# Nanobody substitutions against a Uma2 family endonuclease

The target is a Uma2 family endonuclease from the PVC group.

Target sequence: MFRPALQNRFCEDNISRRRLRFLAYLAGVPITIELPDLETQTSFNLARWAEILADPRLATLPDRIETDRYGRIVMTPPPGFVHSDRQGRIIGLLNERLRDGNALPECPLSTADGVKAIDVAWLAKGRAEFRDRPLVLTSAPEICIEVLSPSNRTAELTEKRALYFDAGATEVWICNLDGTTSFFVAPDHQVSTSSLCATFPQIIP

Starting nanobody, numbered sequentially along the chain: DVQLQASGGGSVQAGGSLRLSCVASQNVSDFYEVGWYRQVPGSQRERVALILFDRTFYAGSVEGRFTISRDNAKNSIYLQMNNLKPEDSAVYYCRAKDDGLYWGQGTQVTVSS

Folding the sequences together gives this model.
Amino acid sequence: MFRPALQNRFCEDNISRRRLRFLAYLAGVPITIELPDLETQTSFNLARWAEILADPRLATLPDRIETDRYGRIVMTPPPGFVHSDRQGRIIGLLNERLRDGNALPECPLSTADGVKAIDVAWLAKGRAEFRDRPLVLTSAPEICIEVLSPSNRTAELTEKRALYFDAGATEVWICNLDGTTSFFVAPDHQVSTSSLCATFPQIIP
Amino acid sequence: DVQLQASGGGSVQAGGSLRLSCVASQNVSDFYEVGWYRQVPGSQRERVALILFDRTFYAGSVEGRFTISRDNAKNSIYLQMNNLKPEDSAVYYCRAKDDGLYWGQGTQVTVSS
């Protein structure tokens, strides 16, 4: 979306947004203002993630680590049994039903808000990452799945769906606390079944 | 630096047809996923059709009416839109993915009743 008469945005060192440009006026003279793009945030995220992985003090902690757009460390407790069990079951089902890809746990993805750890990711076979083995993905898995725990906040989940779609996810799924699966094709557009995996069960025990 | 150039939009009466084209600056066979998305003002972009390797998928609202294809020789991705409805009016964007994510510029489709 653009312009106070036409389009609007801002710029900061550690903040990344989708590439936006807008026309503004200063004393009647048009100027173009450019906000940092996703590529700038991506470079920052990759460098920061490499620092985190190399830090021996972080290696001894049991916590899950993510970053925000400023490179700050966001820690969460290790998962409980139900979360881990559902995560494993979803991986098994995807590998069984979508044989032209691989499902994996705890997939790091560079996003507009730092590096996020996707609970379960399904990546189509032949993606270059399986050969190149990067520290973090820069293009989202085709399916990104969050497995809820009681500690998750609604705002966090809404934000993650938007971030994953922004990074190129084709579908984002939520495995709810009751084991039901919600399928999204856009941040706020839920559908009843996955087109990528139409036989995926509605309930994970 | 992958570039996608979308074209073929326009105005058409309900029941009509349009064919959208998207030309890529590199071999389209190098992408894992190619697709078409659409957006109406005030809404999020929504998936219309995609090719993931050799499989195709469609949004329910367009299935049977739209056909996605690609032509590797022309480095092009197409969306054949038949039996168009006013609800199909939107800006259409092509998208391609490899280890990066690339969007074309939008092309407007307007379907009048």
């Amino acid at each position: 979306m653009f312009r106070p008469a036409l389009q609007n945005r801002f710029c900061e060192d550690n903040i990344s947004r989708r590439r936006l440009r807008f026309l503004a006026y200063l004393a009647g003279v048009p100027i173009t203002i450019e906000l940092p793009d996703l590529e700038t945030q991506t470079s920052f995220n990759l460098a920061r993630w490499a620092e985190i992985l190399a830090d021996p003090r972080l290696a001894t902690l049991p916590d899950r680590i993510e970053t925000d757009r400023y490179g700050r460390i966001v820690m969460t407790p290790p998962p409980g049994f139900v979360h881990s069990d559902r995560q494993g079951r979803i991986i098994g089902l995807l590998n069984e039903r979508l044989r032209d890809g691989n499902a994996l746990p705890e997939c790091p993805l560079s996003t507009a808000d730092g590096v996020k750890a996707i609970d379960v990711a399904w990546l189509a076979k032949g993606r270059a990452e399986f050969r190149d083995r990067p520290l973090v993905l820069t293009s989202a898995p085709e399916i990104c799945i969050e497995v809820l725990s009681p500690s998750n906040r609604t705002a966090e989940l809404t934000e993650k769906r938007a971030l994953y779609f922004d990074a190129g996810a084709t579908e984002v799924w939520i495995c709810n606390l009751d084991g039901t699966t919600s399928f999204f094709v856009a941040p706020d557009h839920q559908v009843s079944t996955s087109s990528l995996c139409a036989t995926f069960p509605q309930i994970i025990p | 630096d992958v570039q996608l150039q979308a074209s073929g939009g326009g105005s058409v009466q309900a029941g009509g047809s349009l064919r959208l084209s998207c030309v890529a600056s590199q071999n389209v066979s190098d992408f894992y996923e190619v697709g078409w998305y659409r957006q109406v003002p005030g809404s999020q972009r929504e998936r219309v059709a995609l090719i993931l390797f050799d499989r195709t998928f469609y949004a329910g609202s367009v299935e049977g009416r739209f056909t996605i294809s690609r032509d590797n020789a022309k480095n092009s991705i197409y969306l054949q839109m038949n039996n168009l409805k006013p609800e199909d009016s939107a800006v259409y964007y092509c998208r391609a993915k490899d280890d990066g994510l690339y969007w074309g510029q939008g092309t407007q489709v307007t379907v009048s009743s």

All structures and outcomes here are computed predictions, untested by experiment.

## Design 1

Problem: The binder's CDR3 residue Leu101 rests against target Gly168. What does p.Leu101Arg do?

Solution: It is expected to reduce affinity sharply. No reliable binding pose emerges; a long, charged side chain probably suits this spot less than compact, nonpolar leucine.

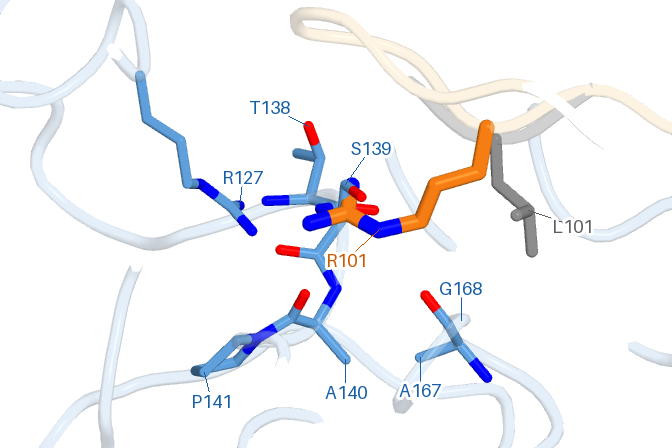
p.Leu101Arg superimposed on the earlier pose near target Ala167 and Gly168, with the old side chain gray, the new one orange and target residues blue. Only one of the repeated predictions is pictured each time, with dashes for its possible hydrogen bonds; some don't hold up in repeat predictions, and the text doesn't count them.

## Design 2

Problem: In CDR2, Arg55 forms a salt bridge with target Asp100. How does p.Arg55Glu fare?

Solution: The predicted loss is large, and the binder's placement becomes uncertain. Reversing the charge likely turns attraction to Asp100 into repulsion.

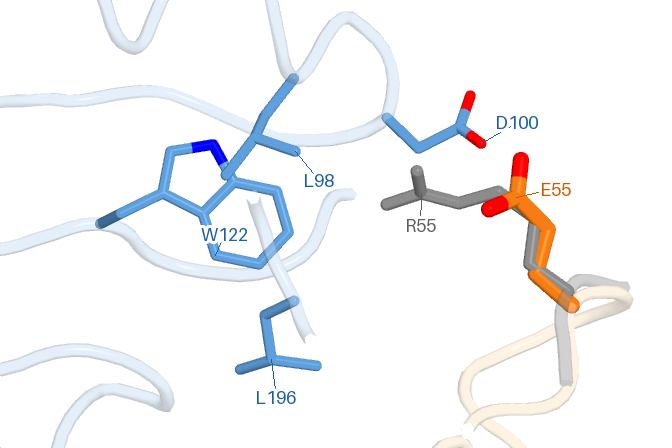
p.Arg55Glu beside target Asp100 and Leu196.

## Design 3

Problem: Tyr32 in CDR1 lies against target Arg127. What follows from p.Tyr32Ile?

Solution: The design is predicted to bind more tightly and becomes the baseline. Ile32 contacts both Gly126 and Arg127, although binder Arg95 loses its hydrogen bond to target Thr170. The smaller, branched side chain may fit this loop more closely.

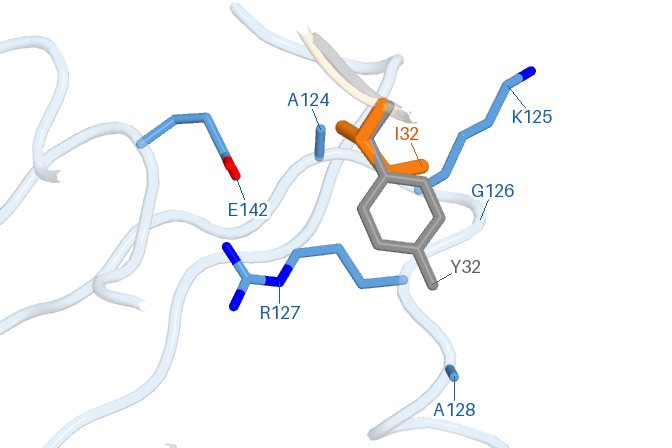
p.Tyr32Ile beside target Gly126 and Arg127.

## Design 4

Problem: In CDR2, Leu52 touches target Trp122, while Phe53 touches target Asp100, Ala124 and Lys125. What about p.Leu52Tyr + p.Phe53Trp?

Solution: Much weaker binding is predicted. Tyr52 contacts Leu196 instead, Trp53 keeps only Ala124, and the binder's framework residue Gln44 loses packing and a backbone hydrogen bond at target Asp188. The larger rings may displace the binder, though their effects cannot be separated here.

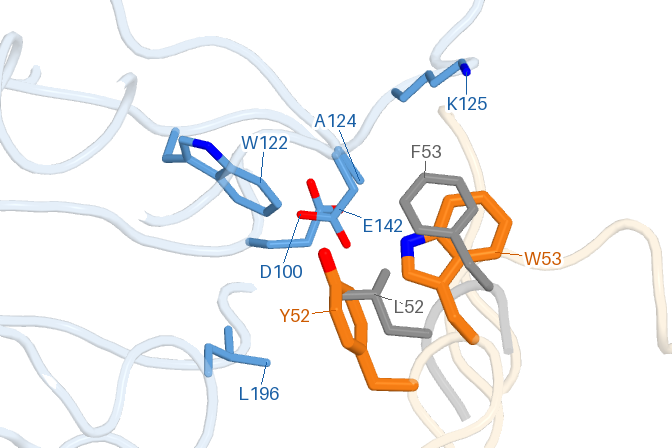
p.Leu52Tyr + p.Phe53Trp near target Trp122, Ala124 and Leu196.

## Design 5

Problem: With Leu52 against target Trp122, what does p.Leu52Tyr do alone?

Solution: It too brings a large predicted loss. Tyr52 touches Trp122 and Leu196, but binder Ile32 leaves target Gly126 and Phe53 leaves target Lys125. The ring's bulk seems to disturb neighbouring contacts.

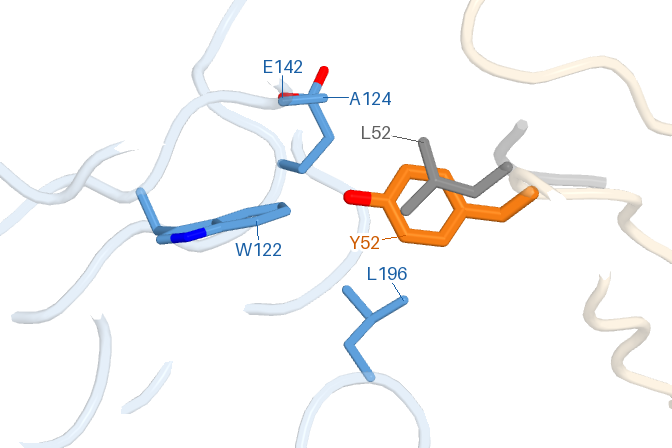
p.Leu52Tyr near target Trp122 and Leu196.

## Design 6

Problem: CDR3's Lys97 forms a salt bridge with target Glu142 and hydrogen bonds to the backbone of target Ala140 and Gly168. Its neighbour Asp98 only grazes target Arg127 and Ser139. What is the effect of p.Lys97Leu + p.Asp98Leu?

Solution: The pair is expected to reduce affinity greatly, leaving no dependable pose. Removing lysine's charged amine is the likelier cause, although both positions change together.

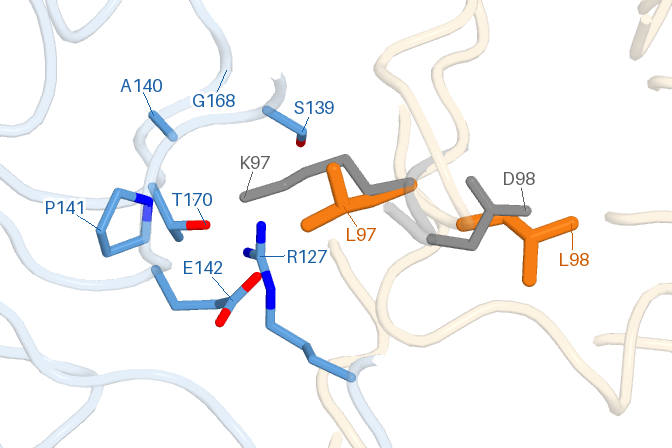
p.Lys97Leu + p.Asp98Leu superimposed on the earlier pose near target Ser139, Ala140 and Glu142.

## Design 7

Problem: CDR2's Phe57 contacts target Ser195 and Leu196. CDR3's Asp99 touches target Ala128, hydrogen-bonds through its backbone to Thr138, and sits near the like-charged Asp132. How does p.Phe57Thr + p.Asp99Gln compare?

Solution: A predicted gain makes this the baseline. Thr57 keeps only Ser195, while Gln99 adds packing against Glu129 and backbone hydrogen bonding with Ser139. Removing a negative charge near Asp132 plausibly helps, but neither substitution is tested alone.

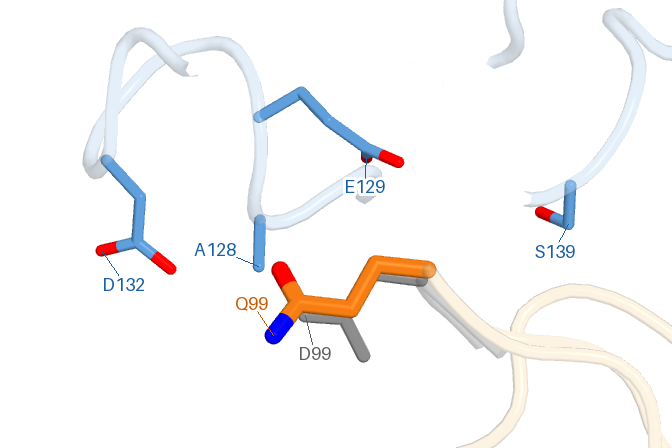
p.Asp99Gln near target Ala128, Glu129, Asp132 and Ser139.

## Design 8

Problem: Leu52 now leans on target Glu142, and Asp98's backbone hydrogen-bonds to target Ser139. What comes of p.Leu52Phe + p.Asp98Ile?

Solution: The design is predicted to bind far more weakly. Phe52 contacts Trp122 and Leu196, Ile98 merely brushes Arg127, and binder Arg55 loses its salt bridge to target Asp100. As with tyrosine, a ring at 52 may be too bulky, though Ile98 could contribute.

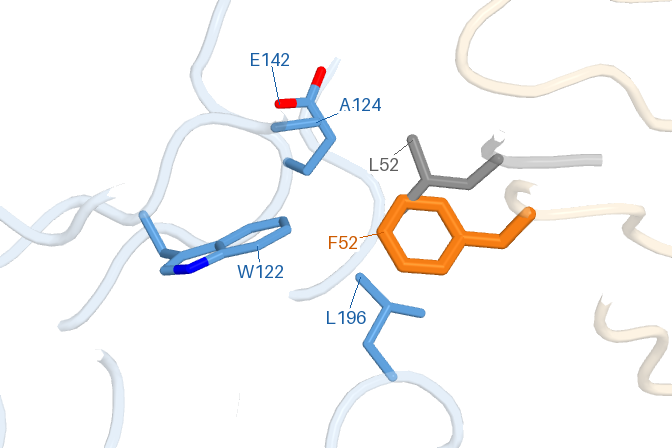
p.Leu52Phe near target Trp122, Glu142 and Leu196.

## Design 9

Problem: Ile32 covers target Gly126 and Arg127, and Leu101 meets target Ala167 and Gly168. What does p.Ile32Gly + p.Leu101Gln change?

Solution: It is expected to reduce affinity. Gly32 makes no lasting contact, and Gln101 trades packing for a hydrogen bond to the backbone of target Asp166. That bond apparently cannot offset the nonpolar contact removed at both sites.

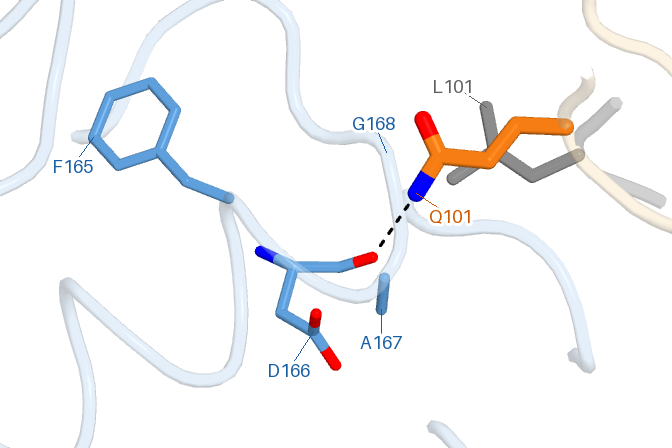
p.Leu101Gln near target Asp166, Ala167 and Gly168.

## Design 10

Problem: Starting again from Leu101 against target Ala167 and Gly168, how does p.Leu101Gly fare?

Solution: A large loss is predicted, with no well-defined pose. Glycine offers no side chain for packing and may also loosen CDR3.

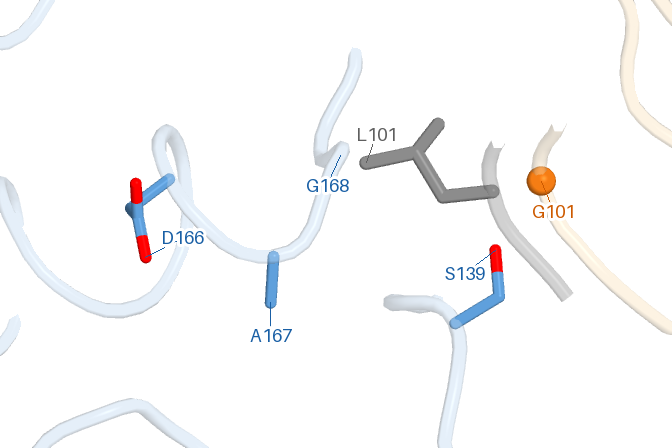
p.Leu101Gly near target Ala167 and Gly168.

## Design 11

Problem: Phe53 spans target Asp100, Ala124, Lys125 and Gly126. What happens with p.Phe53Asn?

Solution: This substitution is expected to enhance affinity and joins the baseline. Asn53 gives up the packing but hydrogen-bonds to both the side chain and backbone of Asp100. A small amide probably suits this exposed, acidic loop residue better than a nonpolar ring.

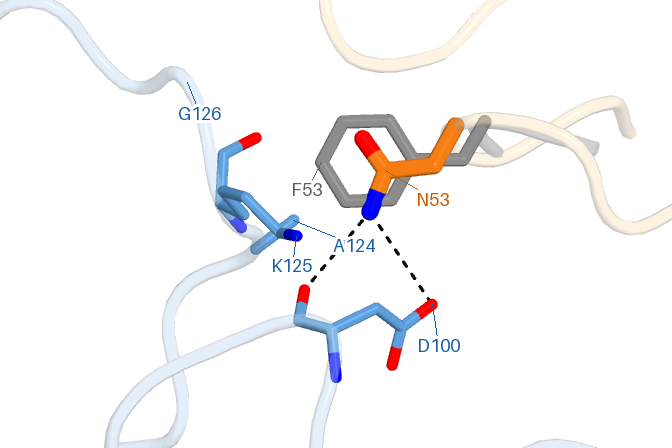
p.Phe53Asn near target Asp100, Ala124 and Lys125.

## Design 12

Problem: Gln99 lies against target Ala128 and Glu129, with its backbone bonded to target Thr138 and Ser139. What does p.Gln99Phe do?

Solution: Weaker binding is predicted. Phe99 keeps the packing and some bonding to Ser139, but the Thr138 bond disappears, as does binder Asp98's bond to Ser139. The rigid ring may nudge CDR3 out of alignment.

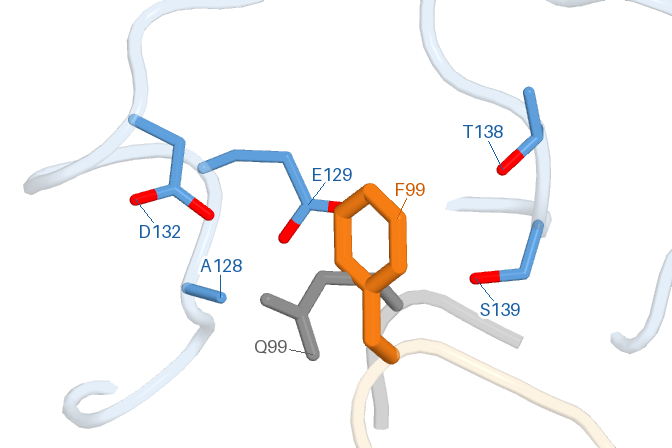
p.Gln99Phe near target Ala128, Glu129, Thr138 and Ser139.

## Design 13

Problem: Asn53 hydrogen-bonds to target Asp100, while CDR3's Arg95 contacts target Gly168 and bonds to its backbone. How does p.Asn53Thr + p.Arg95Asn compare?

Solution: The result is a predicted loss. Thr53 only skims the target, Asn95 holds no stable contact, and the binder's framework residue Arg47 loses its salt bridge to target Glu171. Both replacements may lack the reach of the originals; their separate shares are unknown.

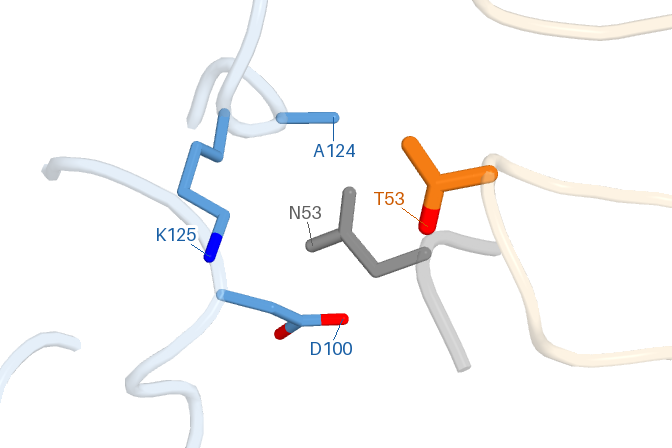
p.Asn53Thr near target Asp100, Ala124 and Lys125.

## Design 14

Problem: Lys97 pairs with target Glu142 and the backbone of Ala140 and Gly168, yet lies near the target's positive Arg127. What is the effect of p.Lys97Ile?

Solution: Predicted affinity falls steeply, and no trustworthy pose remains. Isoleucine can supply neither the salt bridge nor the hydrogen bonds, which evidently outweigh any repulsion from Arg127.

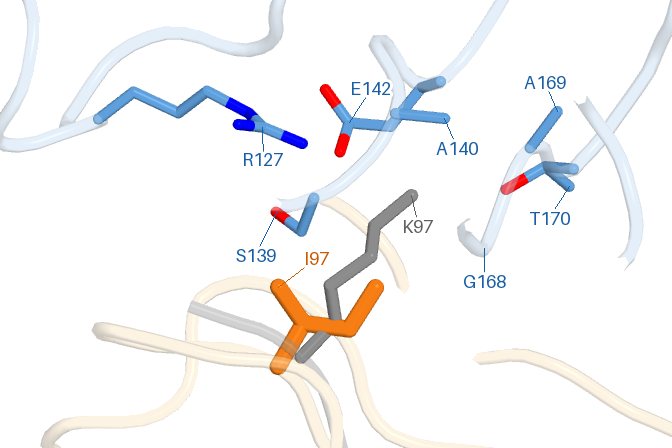
p.Lys97Ile superimposed on the earlier pose near target Ala140, Glu142 and Gly168.

## Design 15

Problem: Asp98 hydrogen-bonds through its backbone to target Ser139. What follows from p.Asp98Asn?

Solution: Predicted affinity is essentially unchanged, so the baseline keeps Asp98. Asn98 makes the same backbone bond, suggesting that the charge matters little here.

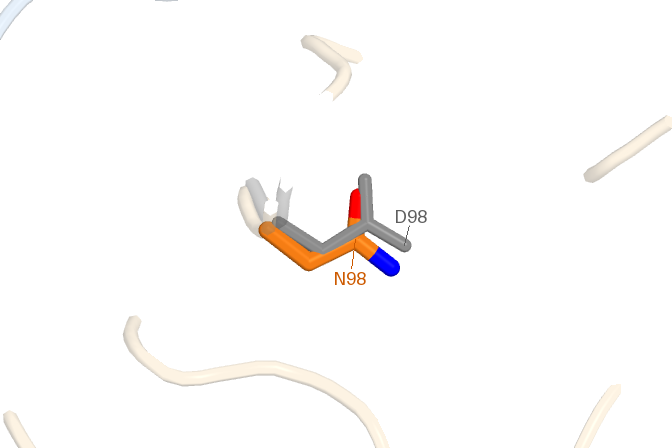
p.Asp98Asn, with no target residue close enough to be drawn.

## Design 16

Problem: Ile32 sits against target Gly126 and Arg127, and Lys97 forms its salt bridge with target Glu142. How does p.Ile32Lys + p.Lys97Tyr fare?

Solution: The design is predicted to bind much more weakly and has no reliable pose. Lys32 would put a positive charge beside Arg127, and Tyr97 cannot form the salt bridge. Either could be responsible.

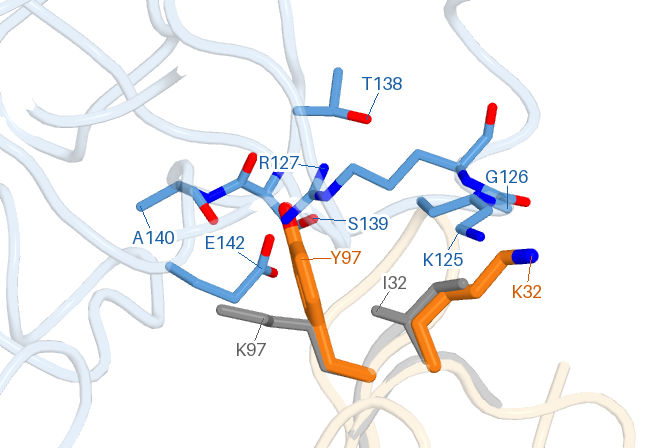
p.Ile32Lys + p.Lys97Tyr superimposed on the earlier pose near target Gly126, Arg127 and Glu142.

## The best design

Design 11 is the best overall, carrying p.Tyr32Ile + p.Phe53Asn + p.Phe57Thr + p.Asp99Gln. It has a confidently modelled interface and is predicted to bind much more tightly than the starting nanobody.

Final sequence: DVQLQASGGGSVQAGGSLRLSCVASQNVSDFIEVGWYRQVPGSQRERVALILNDRTTYAGSVEGRFTISRDNAKNSIYLQMNNLKPEDSAVYYCRAKDQGLYWGQGTQVTVSS

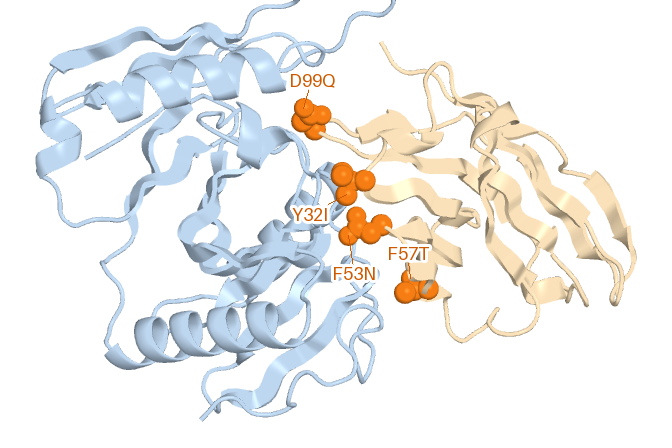
The final complex, with the target pale blue, the binder pale orange and side chains that differ from the start as orange spheres.

## What this target wants

The predictions favor positive binder residues facing the target's acidic groups: Lys97 at Glu142 and Arg55 at Asp100, with Asn53 hydrogen-bonding to that same aspartate. They also favor moderately sized nonpolar side chains: Ile32 against Gly126 and Arg127, Leu52 against Trp122, and Leu101 against Gly168.

Neutral, polar Gln99, favored together with Thr57, suits the acidic surroundings of target Glu129 and Asp132 while its backbone bonds to Thr138 and Ser139. Position 98 accepts aspartate or asparagine. Binder Glu33, Gln44, Arg47 and Arg95 add polar contacts to target Thr170, Asp188, Glu171 and Gly168 respectively, though none is varied alone.

The predictions argue against aromatic rings at 52 or 99, a negative charge at 55, replacing Lys97 with an uncharged residue, and exchanging Leu101 for arginine or glycine.